The target is a ferrous iron transporter FeoA-like domain-containing protein.

Target sequence: MFSDDVYCVKDSIMQTNKETQSMPLIQVPAGKTVEVVFIDAGHGLKNRLASMGVLSHSTFKVLRNEGAGRLIVGIKNSKVVIGRGASGKIFVRECE

Starting nanobody, numbered sequentially along the chain: QVQLQESGGGLVQAGGSLRLSCAASGRTFSIYWMGWFRQAPGKEREFVAAVRWRGGRTYNADSVKGRFTISRDNAKNTVSLQMNSLKPEDTAVYYCAAFEDGPSDDSGYLYWGQGTQVTVSS

The two are predicted to dock like this:
Amino acid sequence: MFSDDVYCVKDSIMQTNKETQSMPLIQVPAGKTVEVVFIDAGHGLKNRLASMGVLSHSTFKVLRNEGAGRLIVGIKNSKVVIGRGASGKIFVRECE
Amino acid sequence: QVQLQESGGGLVQAGGSLRLSCAASGRTFSIYWMGWFRQAPGKEREFVAAVRWRGGRTYNADSVKGRFTISRDNAKNTVSLQMNSLKPEDTAVYYCAAFEDGPSDDSGYLYWGQGTQVTVSS
């Protein structure tokens, strides 16, 4: 089950690594756990996403991302469907 | 649909500069952002930079912040990536990408170019 510590641990050591990779959610393959960095959309979409638990610093696992279909993500104990239009406006970073 | 054509790749010495360009053609009125990804041999494709087509907001991966600058020319439907202070680890195939928005949260598509090789020698 999901851990009792549900946030993506950021790199606490910055000795040589200056890379923080962010990417649009639409390009994240299934199996990856990600953290939302920002959502580049208007208030309507942001509010709908927030009501589903998708907002800055949210963490979730991508459960399905195939072709032109909707994305399915796992947030806590729920599955959330994210449309491809929305997923192109959500920028995430991969958790380690 | 949207077609993307990259140009400007090549071989350059470490510390040097290159400028990539990507021209979009076809039904471009719905483009939300255009940008660049790169893929080195044996690695996953990674995000480099993007620019919002309207408003011009830019996004950069931290690994290229301060060294790469993305810009757009809406009249020519082009996006460019100025790459300065190049390092051997920047060696990759660079792919132009365009995200097409649609009328709903379910309407979106990501188009890709063919890629252009950038090789940075030490």
């Amino acid at each position: 089950m999901f851990s009792d510590d549900v946030y993506c641990v950021k790199d606490s050591i910055m000795q040589t690594n200056k890379e923080t990779q962010s990417m649009p959610l639409i390009q994240v393959p299934a199996g990856k756990t990600v953290e939302v960095v920002f959502i580049d959309a208007g208030h309507g979409l942001k509010n709908r996403l927030a009501s589903m638990g998708v907002l800055s610093h949210s963490t979730f696992k991508v459960l399905r991302n195939e072709g032109a279909g909707r994305l399915i993500v796992g947030i806590k104990n729920s599955k959330v469907v994210i449309g491809r239009g929305a997923s192109g406006k959500i920028f995430v970073r991969e958790c380690e | 649909q949207v077609q993307l054509q990259e140009s400007g790749g090549g071989l350059v010495q470490a510390g040097g500069s290159l400028r990539l360009s990507c021209a979009a053609s076809g039904r471009t009125f719905s483009i939300y952002w255009m940008g660049w990804f790169r893929q080195a041999p044996g690695k996953e494709r990674e995000f480099v930079a993007a620019v919002r087509w309207r408003g011009g907001r830019t996004y950069n991966a931290d690994s290229v912040k301060g060294r790469f600058t993305i810009s757009r020319d809406n009249a020519k439907n082009t996006v460019s990536l100025q790459m300065n202070s190049l390092k051997p680890e920047d060696t990759a195939v660079y792919y132009c990408a365009a995200f097409e928005d649609g009328p709903s949260d379910d309407s979106g598509y990501l188009y890709w170019g063919q890629g252009t090789q950038v090789t940075v020698s030490s």

All structures and binding changes below were computed by a predictive model, not measured.

## Candidate 1: W33V, D106K

In silico, the affinity of the W33V and D106K variant fell far below that of the starting design. In CDR1, Trp33 had rested against the target's Pro24 and Phe91 and hydrogen-bonded to its Gly88 backbone. Valine is much smaller and has no side-chain donor. In CDR3, Asp106 had paired with target Arg70, which lysine would tend to repel. Either change could explain why no reliable binding pose emerged.

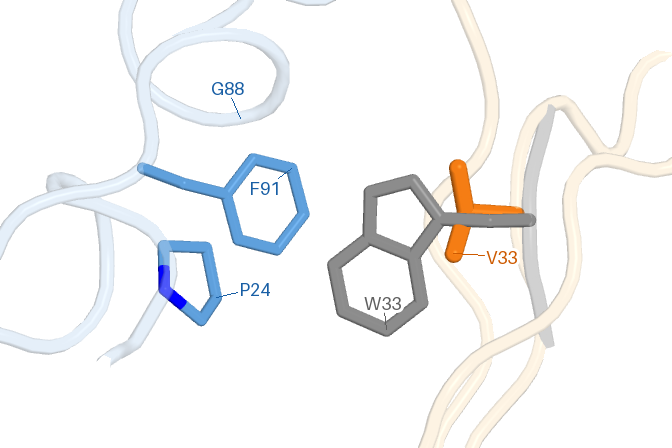
W33V overlaid on the earlier pose, with the old side chain gray, the new one orange, and target Pro24, Gly88 and Phe91 blue. Throughout, dashed lines are the polar contacts of just the one model drawn; the description keeps to bonds found in a majority of the models.

## Candidate 2: G108L, L110K

When G108L and L110K were introduced into CDR3, predicted binding became much looser. Gly108 had only grazed the target's Arg84 and Gly85, while Leu110 had leaned on its Gln27. The model could not place this variant with confidence, so crowding at 108 and an unwelcome charge at 110 were only possible explanations.

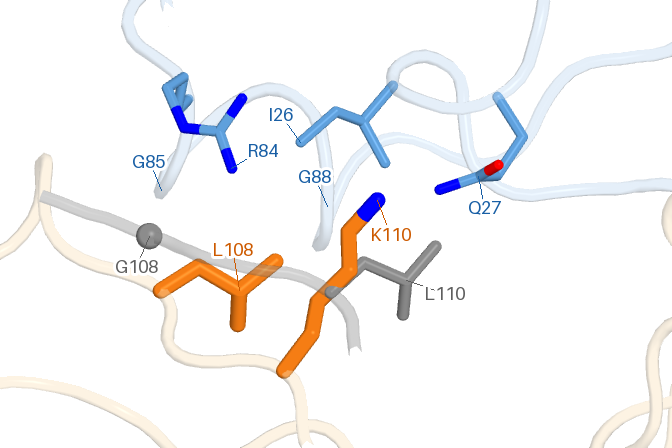
G108L and L110K near target Gln27, Arg84 and Gly85.

## Candidate 3: F29S, S30G, S104D, S107T

The computed effect of F29S, S30G, S104D and S107T on binding was favorable, and all four entered the working design. CDR1 positions 29 and 30 had no consistent target contact before or after, and CDR3 positions 104 and 107 continued merely to brush target Gly85. The contacts did not explain the gain.

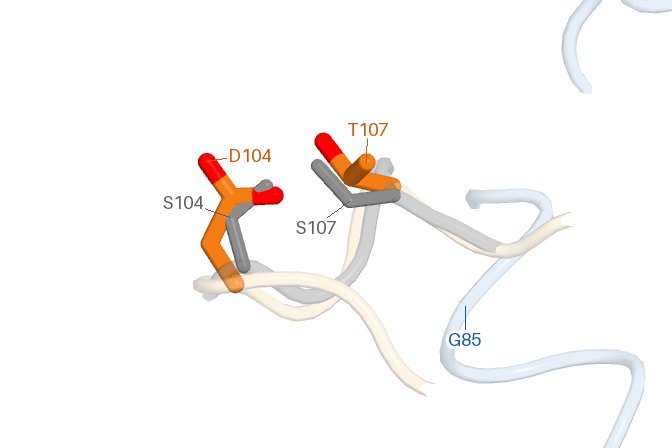
S107T and S104D beside target Gly85.

## Candidate 4: R57L, Y59F, D101E, T107I

The binder was modified through R57L, Y59F, D101E and T107I, and its predicted affinity fell. Without its hydroxyl, CDR2 residue 59 kept the target's Phe38 and Phe91 as neighbors but lost its packing and hydrogen bond with Asp40. Leu57, Glu101 and Ile107 retained their respective target partners, Phe38, Lys89 and, faintly, Gly85. Elsewhere, binder Tyr32 gained packing against target Asp40, while binder Asp62 left target Glu19 and Thr20. The lost contacts may have outweighed the gains, but no single mutation could be blamed.

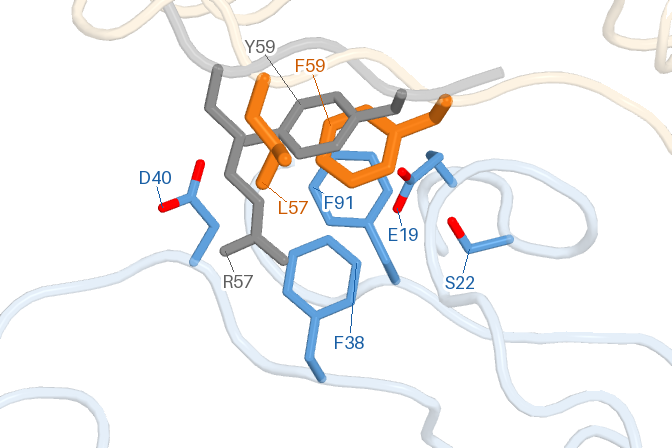
Y59F and R57L with target Phe38, Asp40 and Phe91.

## Candidate 5: F99K, D101E

F99K with D101E was flagged by the prediction as probably much looser than the working design. In CDR3, Phe99 had nestled among the target's Ile26, Gly85, Gly88 and Lys89, and Asp101 had formed a salt bridge with that lysine. No dependable complex was obtained. Since glutamate preserves the charge at 101, the likelier cause was exchanging a ring for a positive charge beside target Lys89.

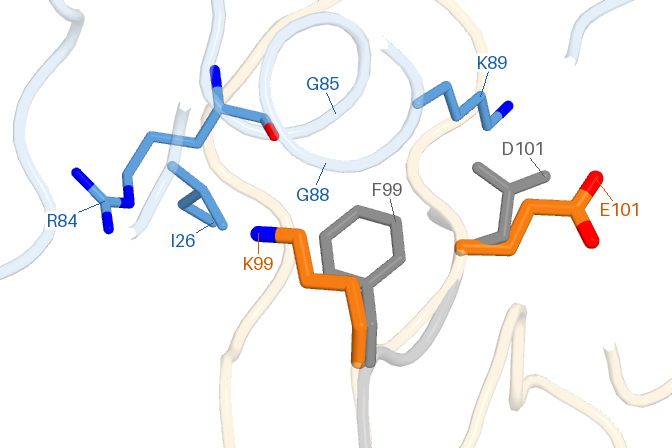
F99K and D101E overlaid on the earlier pose, near target Ile26, Gly88 and Lys89.

## Candidate 6: Y32D, R57Y, Y59K, F99T

With Y32D, R57Y, Y59K and F99T, computed affinity declined sharply relative to the working design, and the pose became uncertain. Binder Tyr32 had hydrogen-bonded to the target's Asp40 backbone and lain against Lys89, while binder Arg57 and Tyr59 had shared target Phe38. Removing the rings at 32, 59 and 99 together probably cost more packing than a new tyrosine at 57 could supply.

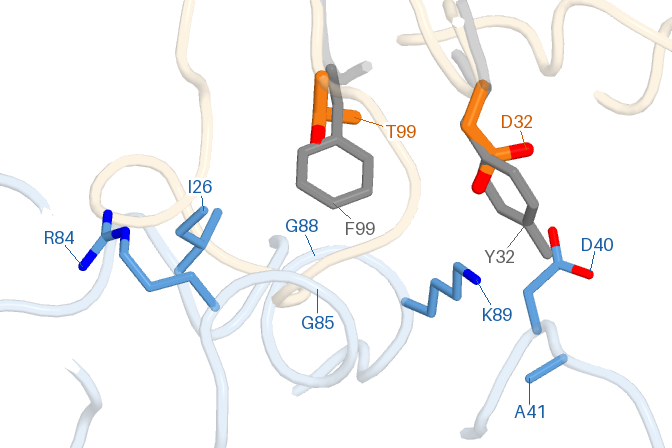
F99T and Y32D overlaid on the earlier pose, with target Ile26, Asp40 and Lys89.

## Candidate 7: Y59F, F99Y

Introducing Y59F and F99Y gave tighter predicted binding, and both were carried forward. Tyr99 stayed against the target's Ile26, Gly88 and Lys89 and added hydrogen bonds to the backbone of Arg84 and Gly85. Tyrosine plausibly suited this helical patch by adding a polar tip while preserving the ring.

Phe59 traded target Asp40 for Thr20. Nearby, binder Arg57 gained a hydrogen bond to that threonine, and binder Thr58 bonded to the target's Lys18 backbone. Framework residues Phe37, Glu44 and Asp62 lost contact with target Pro24, Lys32 and Glu19, respectively. Neither mutation could be credited alone.

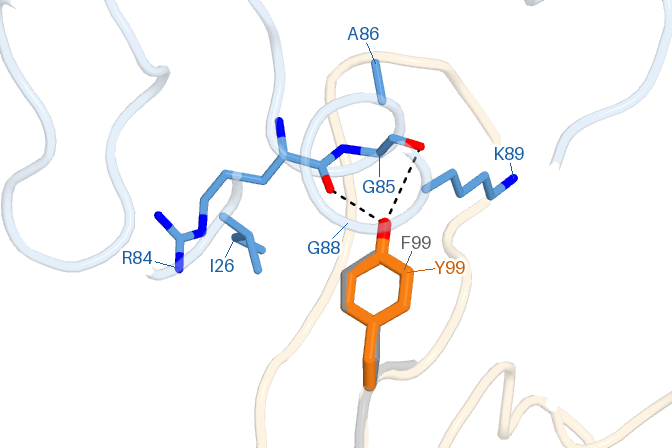
F99Y among target Ile26, Arg84, Gly85, Gly88 and Lys89.

## Candidate 8: Y32E, Y99F, D106H, L110N

The modelled effect of Y32E, Y99F, D106H and L110N on binding was strongly detrimental, and no convincing pose remained. Y99F removed the hydroxyl that had reached the target backbone, and Y32E put an acid where a ring had sat near target Asp40. L110N made the neighbor of target Gln27 polar, while Asp106 had by then only skimmed the target. Several losses may have added up.

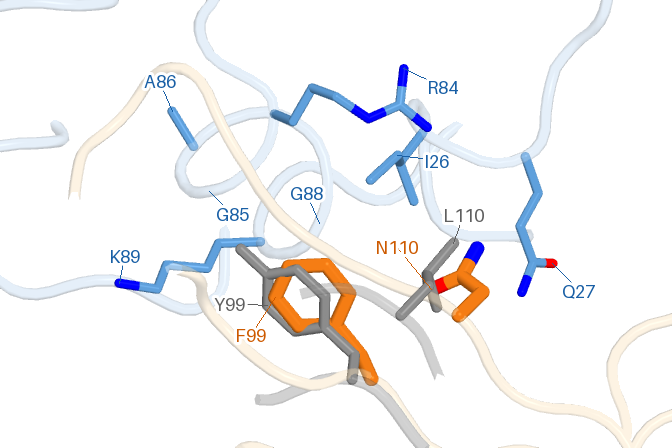
Y99F and L110N with target Ile26, Gln27, Arg84 and Gly85.

## Candidate 9: W33T, G108T

W33T and G108T modified the binder, and its expected affinity dropped steeply. Threonine, like valine earlier, was probably too small at 33 to span the target's Pro24, Gly88 and Phe91. However, the binder's placement was unreliable, and adding a side chain at 108, near target Arg84 and Gly85, could also have contributed.

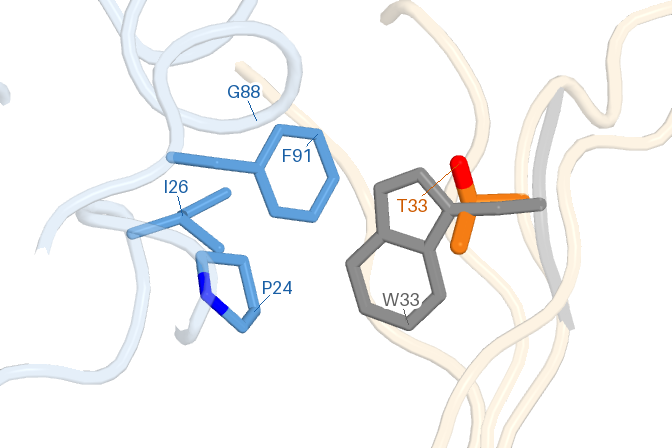
W33T overlaid on the earlier pose, facing target Pro24, Gly88 and Phe91.

## Candidate 10: F59L, T107A

The model flagged F59L with T107A as probably far looser than the working design. Leu59 still reached the target's Phe38 and Phe91 but touched Glu19 instead of Thr20. The hydrogen bonds from binder Arg57 and Thr58 to target Thr20 and Lys18 disappeared. Position 107 was marginal before and after, which suggested that losing the flat ring at 59 had unsettled CDR2.

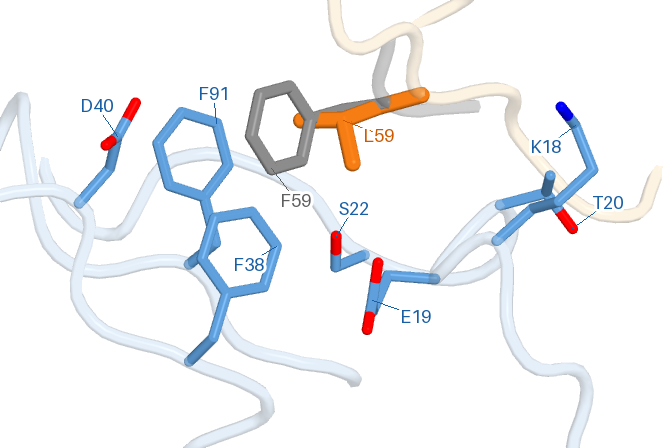
F59L with target Lys18, Glu19, Thr20, Phe38 and Phe91.

## Candidate 11: Y32H, R57N, F59V, G108Y

In silico, the variant carrying Y32H, R57N, F59V and G108Y had much lower affinity than the working design. Asn57 and Val59 shortened two side chains that had contacted the target's Thr20 and Phe38. His32 offered target Lys89 a smaller ring, and Tyr108 added bulk where there had been none. Without a trustworthy pose, these possible causes could not be separated.

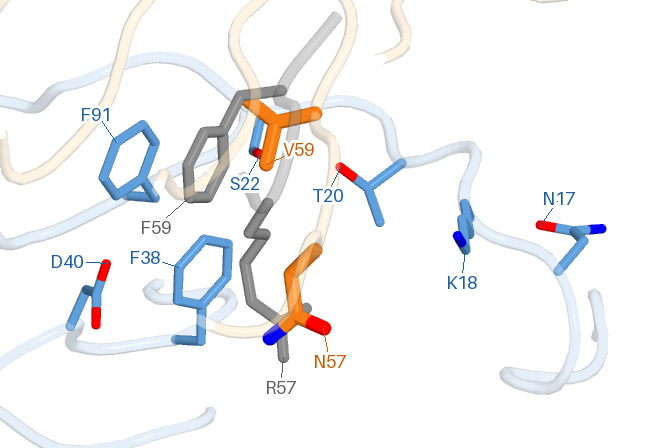
F59V and R57N near target Thr20, Phe38 and Phe91.

## Candidate 12: F59W, L110G

Once F59W and L110G were introduced, the model predicted much weaker binding and no well-defined complex. Tryptophan kept position 59 aromatic but may have been too large for the site beside target Phe38 and Phe91. Equally, glycine at 110 removed the side chain that had met target Gln27 and may have made CDR3 more flexible.

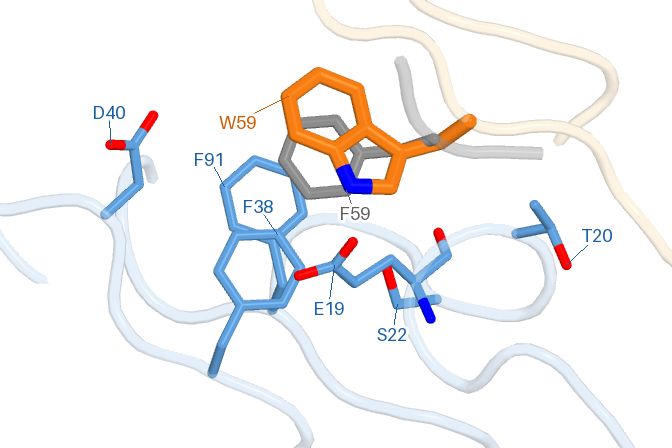
F59W beside target Thr20, Phe38 and Phe91.

## Candidate 13: F59Y, D101E

F59Y and D101E had a favorable effect on predicted binding, and both joined the working design. The restored Tyr59 gave up target Thr20, kept Phe38 and Phe91, and regained its packing and hydrogen bond with Asp40. Glu101, one carbon longer than aspartate, maintained the salt bridge to target Lys89. The recovered hydrogen bond was a plausible contributor, although Candidate 7 had improved while losing it, and neither mutation was tested alone.

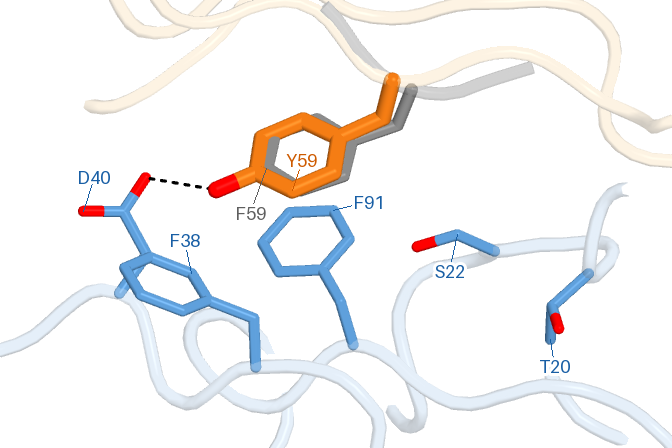
F59Y with target Phe38, Asp40 and Phe91.

## Candidate 14: R52K, L110Q

The binder was altered through R52K and L110Q, and its computed affinity fell sharply. In CDR2, Lys52 preserved the salt bridge to target Asp40. Gln110 hydrogen-bonded to target Gln27 and shifted its packing to Ile26, and binder Asp105 gained contact with target Leu45. Yet binder Trp33 lost target Phe91, and binder Tyr59 lost its hold on Asp40. Mutations that looked harmless locally thus seemed to disturb other parts of the interface.

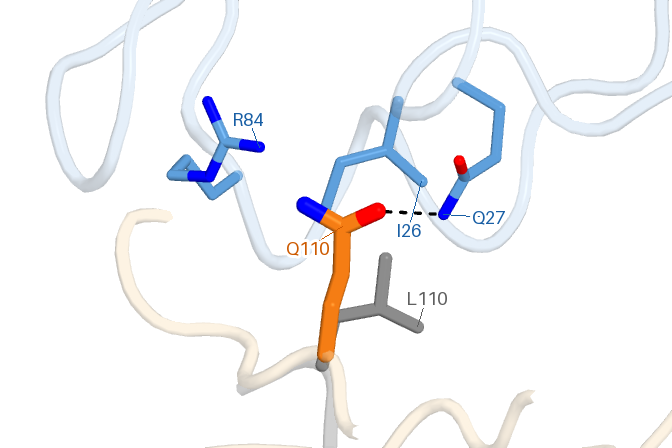
L110Q near target Ile26, Gln27 and Arg84.

## Candidate 15: W33T, D105Q

W33T with D105Q was flagged in the prediction as probably much weaker than the working design, with no settled pose. In CDR3, Asp105 had formed a salt bridge with target Arg48 and main-chain hydrogen bonds with Gly85 and Ala86. Glutamine could in principle keep the main-chain bonds, but not the charge pairing. Losing Trp33 again may have been sufficient by itself.

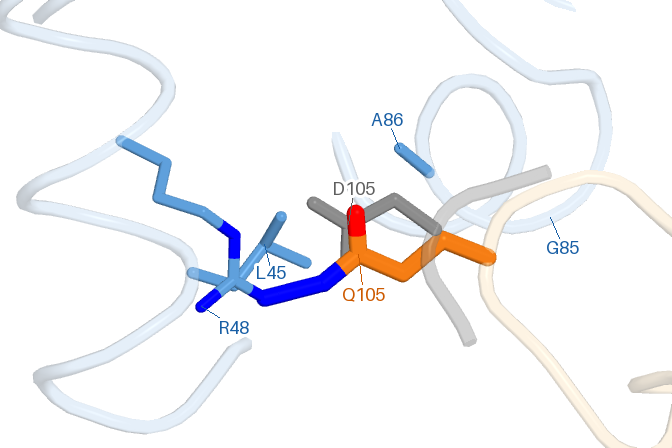
D105Q with target Leu45, Arg48, Gly85 and Ala86.

## Candidate 16: R57S, Y59D, Y99N, D104Q

With R57S, Y59D, Y99N and D104Q, modelled affinity sank far below that of the working design, and the binder could not be placed reliably. Residue 104 had been peripheral, so the likelier causes lay elsewhere. Ser57 offered target Phe38 less surface, Asp59 brought a like charge toward target Asp40, and Asn99 lacked the ring that had covered target Ile26 and Lys89.

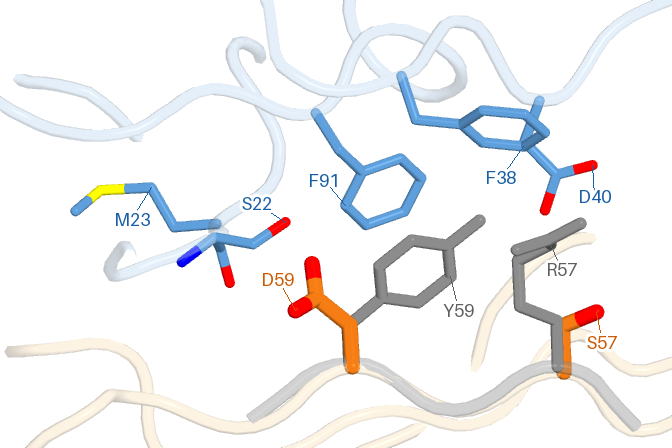
Y59D and R57S overlaid on the earlier pose, with target Phe38, Asp40 and Phe91.

## The final design

Candidate 13 was the best overall, with predicted binding far better than at the start. It carried F29S, S30G, F99Y, D101E, S104D and S107T, with position 59 back to tyrosine.

Final sequence: QVQLQESGGGLVQAGGSLRLSCAASGRTSGIYWMGWFRQAPGKEREFVAAVRWRGGRTYNADSVKGRFTISRDNAKNTVSLQMNSLKPEDTAVYYCAAYEEGPDDDTGYLYWGQGTQVTVSS

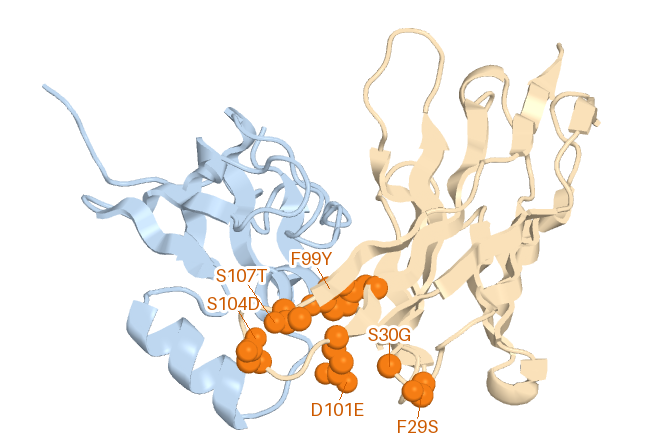
The final complex, with the target pale blue, the binder pale orange and side chains that differ from the start as orange spheres.

## What the predictions favored

The predictions favored a binder with an aromatic center: Trp33 against target Pro24 and Phe91, tyrosine or phenylalanine at 59 against target Phe38 and Phe91, and Tyr32 and Tyr99 against target Lys89. In the final design, each of these residues also made a hydrogen bond, Tyr59 to target Asp40 and the others to the target backbone.

Around this center, the favored designs matched the target's charges, with Arg52 for its Asp40, an acid at 101 for its Lys89 and Asp105 for its Arg48. Binder Leu110 and framework Trp112 covered target Gln27, framework Phe47 lay along target Ser22 to Pro24, and binder Arg57 rested on target Phe38.

Because mutations always came in groups, the warnings remained inferences. The predictions disfavored candidates that shrank Trp33, replaced the rings at 32, 59 or 99 with aliphatic, polar or charged side chains, gave Gly108 a side chain, or exchanged Leu110 for a polar residue or glycine.